The starting design is a nanobody directed at a eukaryotic SUI1 domain-containing protein. The structures and effects on binding described here come from prediction, so they are plausible estimates rather than measurements.

Target: MLLRFICLCALIDAFADAKDDSSIGGGKVHVRVQQRNGRKCLTTVQGLADDLDVKRILKAFKKNFSCNGAIVKDDELGEIIQLSGDQRTNIREFLLDQEICMDAQVVLHGF

Starting nanobody: EVQLVESGGGLVQAGGSLRLSCVASGIDDDDGYMAWYRQPPGNERDWVATIWDDTPLYADSVKGRFTVSRDNAKNTLYLQMNSLEPEDTATYYCWDLDYDIWGQGTLVTVSS

In silico complex, binder last:
């Protein structure tokens, strides 16, 4: 029971934090890793600009990082990319290399 | 062999309800990341709902009408669809992130 509460809180905190940042930063990209069931990790990317083709970005992530992934959509948080594994470093390098955002816009969260 | 099989689709009038099932075999993942997608005729697959552990997420177009749930004892993912509209007409697929596998799909047709 305690582990389930911890996992739920971590997921809820990730979405809540992203929502709060959107009101101030405008264009901050949050990259967060959450761990589940021991070694499995889920990396979440939130805050990509509305004019970006998120499906193409996901396709590139899967190809370049050799991982699986999905897009989920939320009214308040926008389109969120979720990737298998810890992809924080790979995502940051990709976003900067492709000039999708500036280094100052990328926020890495370390779980 | 890991396999996903969807069922429960069919023809229903607008305002009606359907419950889809996705039976997983070869998977014993109580906390797995699973999702429902749908592909309307002539269009790409669109995300519908996700469940990771016990936490669901929904596309805005289905919030309040659809409910995703999981019965780990039966290795089955469910999608309860209420207040169906013609725009919900699609082939519905379930998907597992960890195995990156799709079911064969189940067709839902909502008549006006």

Residues are numbered sequentially along each chain, not by an antibody scheme.

The nanobody lies mainly across the target's strands. Its D29 and D98 form salt bridges with target R36 and K40. Binder Y33 rests against target L42, A70 and Q82, hydrogen-bonding to the last, while binder L97 lies against target N68 and G69 and makes a backbone hydrogen bond to N68. Binder W47, W52 and W95 add aromatic packing. In the framework, E44 pairs with target K55, and D60 sits near the like-charged target D75.

## Candidate 1: D54P and L97T

Together, D54P and L97T are expected to reduce affinity. Binder D54 has no lasting target contact, whereas L97 touches target N68 and G69. The variant cannot be placed reliably, so its contacts are unknown. Threonine may be too short, or proline may distort CDR2.

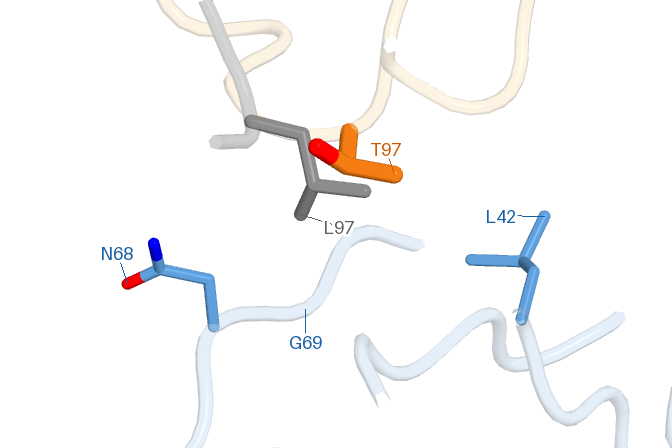
L97T beside target L42, N68 and G69, with the old side chain gray, the new one orange and target residues blue. Dashes in these pictures mark polar contacts in a single prediction; the text counts only contacts that most of the models share.

## Candidate 2: Y33W and L57I

With Y33W and L57I, the modelled interface deteriorates. No dependable pose remains to show what replaces the contacts of Y33, or that of L57 with target V72. Tryptophan is bulkier and lacks tyrosine's hydroxyl, but either replacement could be responsible.

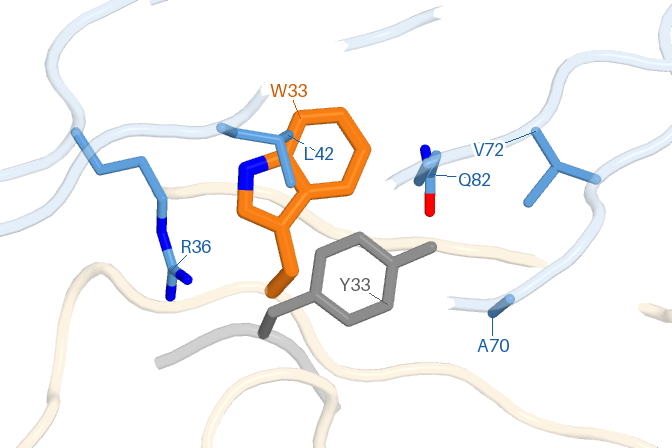
Y33W among target L42, A70 and Q82.

## Candidate 3: Y33N

Y33N alone is computed to be unfavorable, and leaves the binding mode uncertain. Asparagine can hydrogen-bond, but is probably too small to cover target L42 and A70 while reaching Q82.

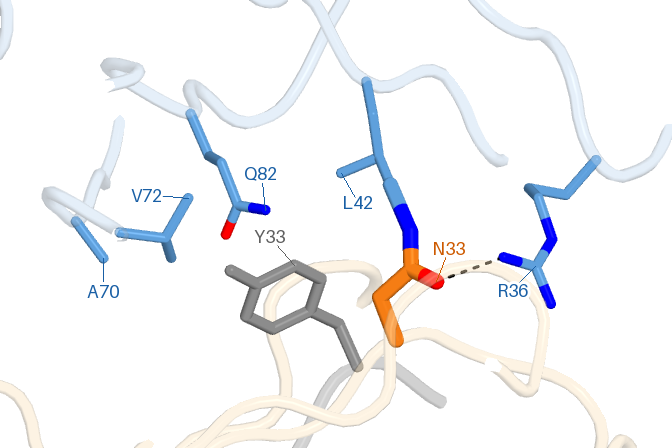
Y33N near target L42, A70 and Q82.

## Candidate 4: G32R and D98G

A binder carrying G32R and D98G is less likely to bind, by the model, and finds no convincing placement. Binder G32 only grazes target R36, while D98 bridges R36 and K40. Adding a positive charge and removing a negative one plausibly both work against this basic patch.

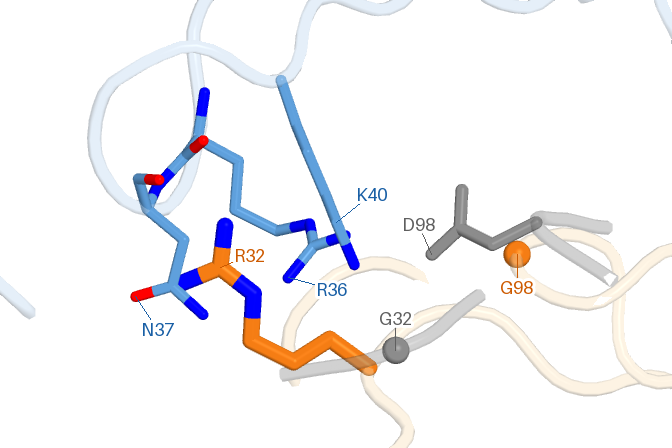
G32R and D98G, laid onto the earlier pose, near target R36, N37 and K40.

## Candidate 5: L97Y

L97Y underperforms in silico. Leucine's fit against target N68 and G69 gives way to an unresolved pose, suggesting that a rigid aromatic ring is hard to accommodate here.

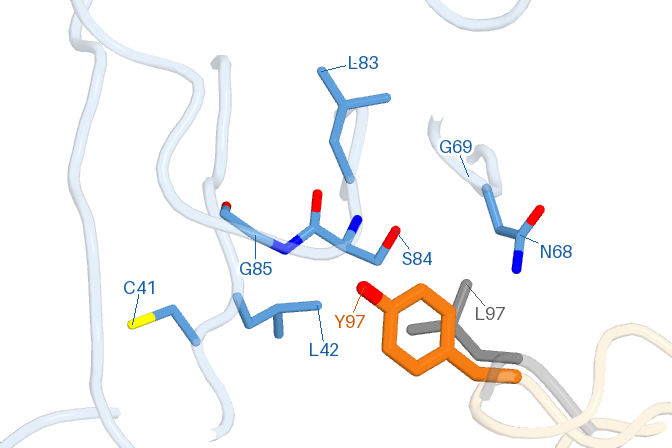
L97Y, laid onto the earlier pose, near target L42, N68, G69 and S84.

## Candidate 6: D54S and D98N

The pairing of D54S and D98N is expected to reduce affinity, and its docking is unreliable. Asparagine keeps aspartate's size but cannot form its salt bridges to target R36 and K40. Since binder D54 makes no consistent contact, the charge lost at 98 is the likelier cause, though it is not isolated.

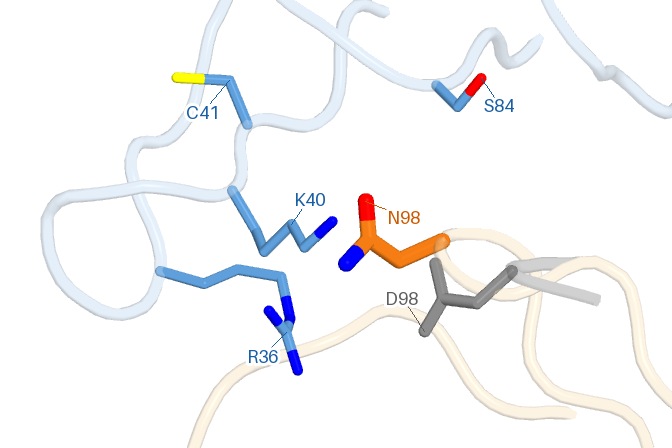
D98N beside target R36 and K40.

## Candidate 7: Y58H and L97W

Y58H with L97W is computed to be unfavorable, again without a trustworthy pose. Binder Y58 merely brushes target K73. Tryptophan may crowd the site by target N68 and G69, as suspected for tyrosine, although histidine could contribute.

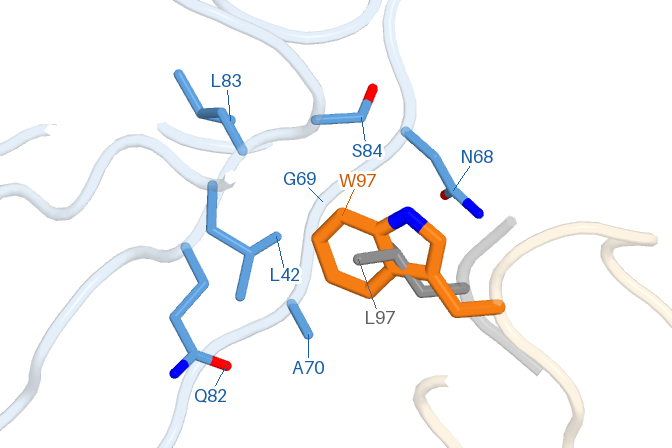
L97W near target L42, N68, G69 and S84.

## Candidate 8: L97M

With L97M, the modelled interface improves. Methionine keeps leucine's contacts with target N68 and G69, including the backbone hydrogen bond, and also reaches L42 and S84. Its flexible, unbranched chain seems to follow this surface where rings cannot. This becomes the running best.

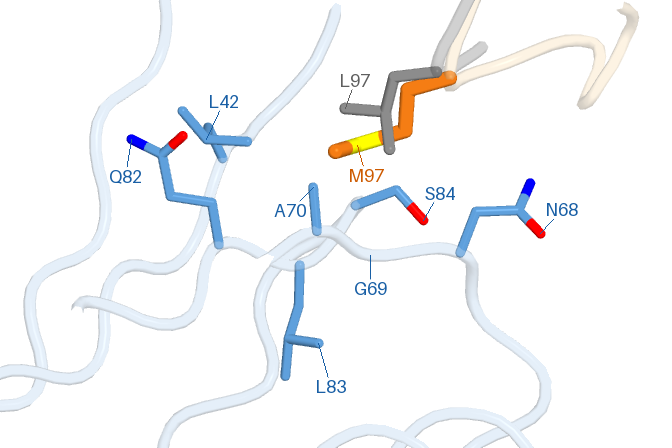
L97M among target L42, N68, G69 and S84.

## Candidate 9: G32D and D54T

Adding G32D and D54T is expected to enhance affinity. Where glycine had no stable contact, binder D32 forms a salt bridge with target R36, lies against N37 and hydrogen-bonds to its backbone. Position 54 still has no persistent partner.

The pose also shifts. Binder D30 gains a salt bridge and backbone hydrogen bond with target K40, and binder Y37 bonds to the backbone of target I71. Packing is lost between binder Y33, D53 and M97 and target Q82, R36 and N68, respectively. The new acid is a plausible driver, but the replacements are not separated. Both join the running best.

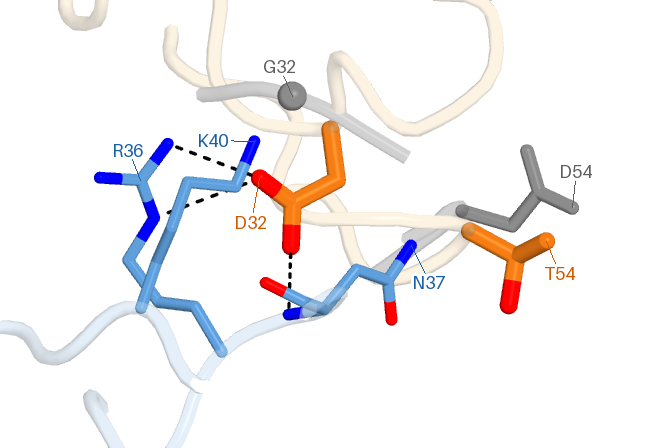
G32D and D54T, with the old binder laid onto the new pose and target R36, N37 and K40 drawn.

## Candidate 10: Y33N and D98N

Combining Y33N and D98N makes the design far less likely to bind, by the model, with no credible pose. The pair removes both the ring that contacts target L42 and Q82 and the charge that pairs with R36 and K40. The acid now at binder 32 is apparently not enough to compensate.

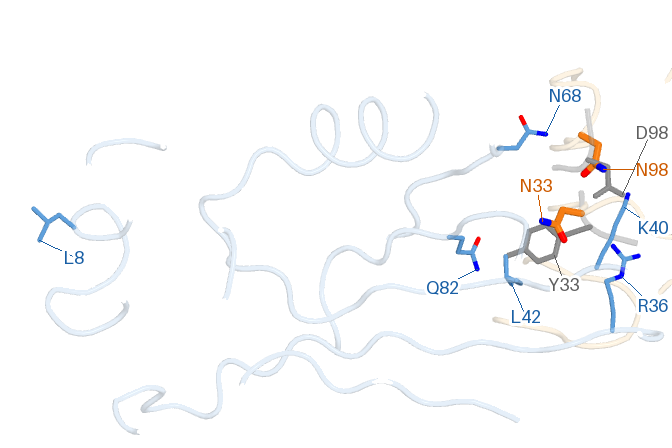
Y33N and D98N near target R36, K40, L42 and Q82.

## Candidate 11: Y33F

Y33F underperforms badly in silico, and the binder's position becomes uncertain. Phenylalanine keeps the ring that could cover target L42 and lacks only the hydroxyl. This points to tyrosine's hydrogen bond with target Q82 as important.

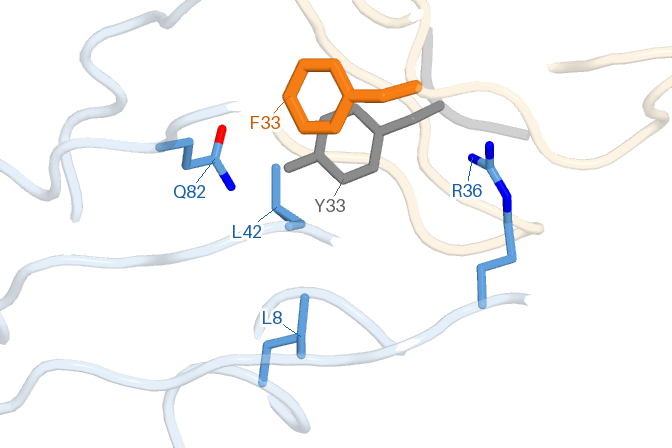
Y33F near target L42 and Q82.

## Candidate 12: D31L and L57Q

D31L together with L57Q is computed to be strongly favorable. Binder L57 has no regular contact in the running best, whereas Q57 hydrogen-bonds to target Q82, a natural match of amides. Position 31 stays peripheral, trading a light touch on target K40 for one on N37.

Binder D29 takes over the K40 salt bridge from D30, D32 settles against target R36, and Y33 regains its packing with Q82. The bonds from binder D32 and Y37 to the target backbone disappear. The new bond to Q82 may explain part of the gain, but neither replacement is tested alone. Both enter the running best.

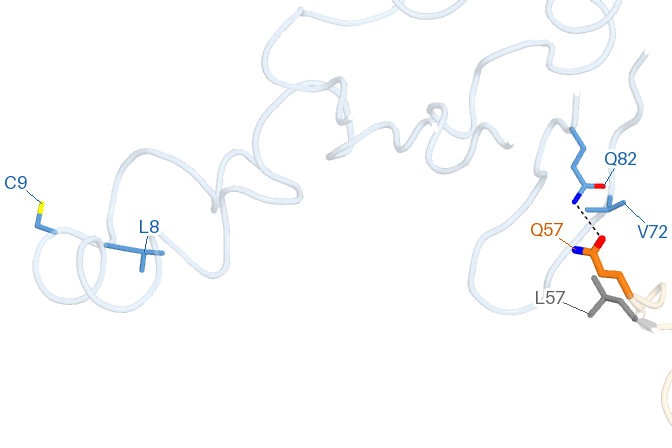
L57Q beside target V72 and Q82.

## Candidate 13: D30E and T50S

Under D30E and T50S, the modelled interface deteriorates sharply. Binder D30's backbone hydrogen bond to target K40 is lost, and E30 only skims R36 and R39. Position 50 grazes target V72 both before and after. Binder Y33 gains contact with target A70, but D32 loses its packing against R36 and N37, and D98 its salt bridge to R36. The longer acid may disturb the loop's fit despite conserving charge.

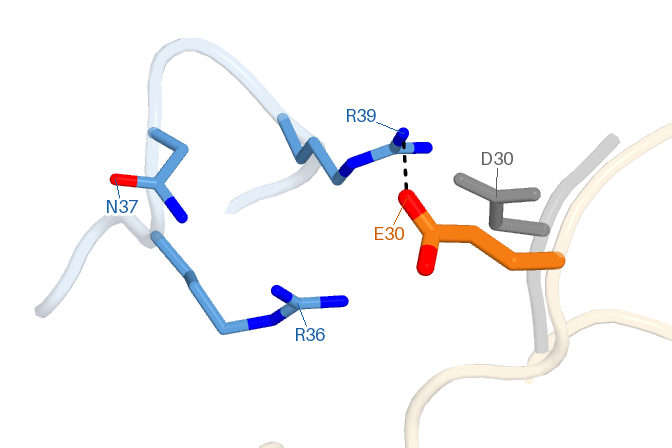
D30E near target R36, N37 and R39.

## Candidate 14: T50M and D98L

T50M plus D98L is expected to reduce affinity greatly, and yields no reliable arrangement. Leucine cannot replace aspartate's salt bridges to target R36 and K40. Methionine may also be too large at binder 50, where threonine only lightly meets target V72.

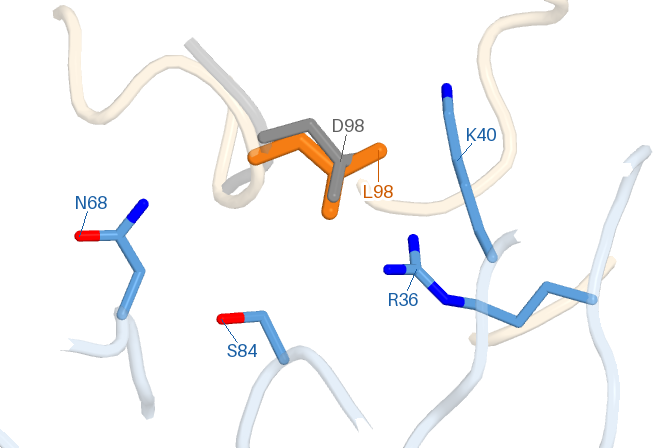
D98L, laid onto the earlier pose, near target R36 and K40.

## Candidate 15: D32F and Y33L

The variant with D32F and Y33L is much less likely to bind, by the model, and its pose is unresolved. Two hydrophobic residues replace the groups that form a salt bridge with target R36 and a hydrogen bond with Q82. Either loss could matter.

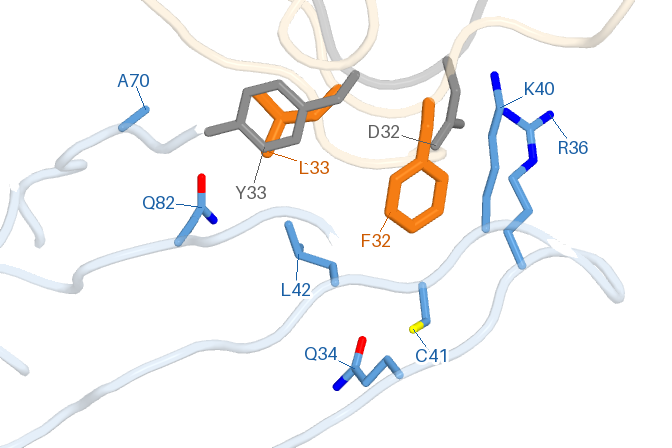
D32F and Y33L near target R36, L42 and Q82.

## Candidate 16: D32Q and Q57A

D32Q with Q57A is computed to be highly unfavorable. Binder Q32 gives up aspartate's contacts with target R36 and N37 and just brushes K40, while A57 loses the hydrogen bond to Q82. Binder D30 also loses its backbone bond to K40, though M97 regains packing with target N68. The result fits a role for both polar contacts without apportioning it.

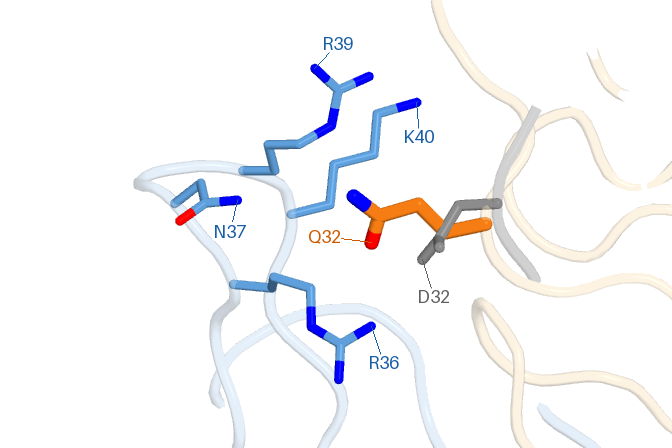
D32Q near target R36, N37 and K40.

## The resulting design

Candidate 12 is the best overall, carrying D31L, G32D, D54T, L57Q and L97M. It has a confidently modelled interface and far outperforms the start in silico.

Final nanobody: EVQLVESGGGLVQAGGSLRLSCVASGIDDDLDYMAWYRQPPGNERDWVATIWDTTPQYADSVKGRFTVSRDNAKNTLYLQMNSLEPEDTATYYCWDMDYDIWGQGTLVTVSS

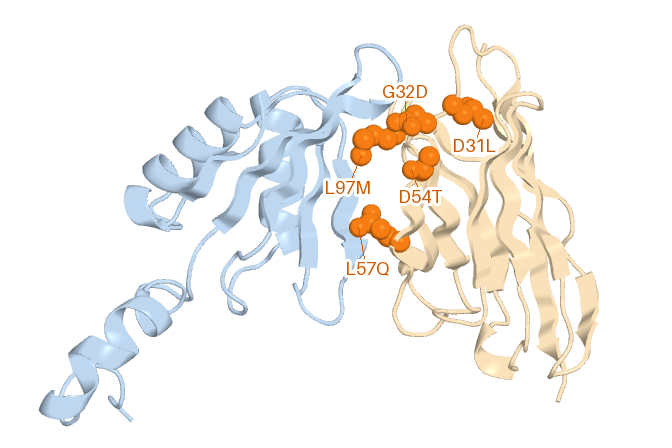
The final complex, with the target pale blue, the binder pale orange and the side chains changed from the start as orange spheres.

## What the target wants

The predictions favor acids facing target R36 and K40. Binder D29, D32 and D98 supply the salt bridges, and D30 adds a backbone hydrogen bond. Variants that remove the charge at 32 or 98, or lengthen the acid at 30, all fare worse, although each carries a second replacement.

Around target L42 and Q82, the predictions favor tyrosine at binder 33, where even phenylalanine falls short, and the best design adds a hydrogen-bonding glutamine at 57. Position 97 appears to need a flexible hydrophobic chain such as methionine to span target L42, G69 and S84, and aromatic rings are best avoided there. Binder W47, W52 and W95 provide the surrounding packing but remain untested, as does D60, still close to target D75, which now pairs with binder K63.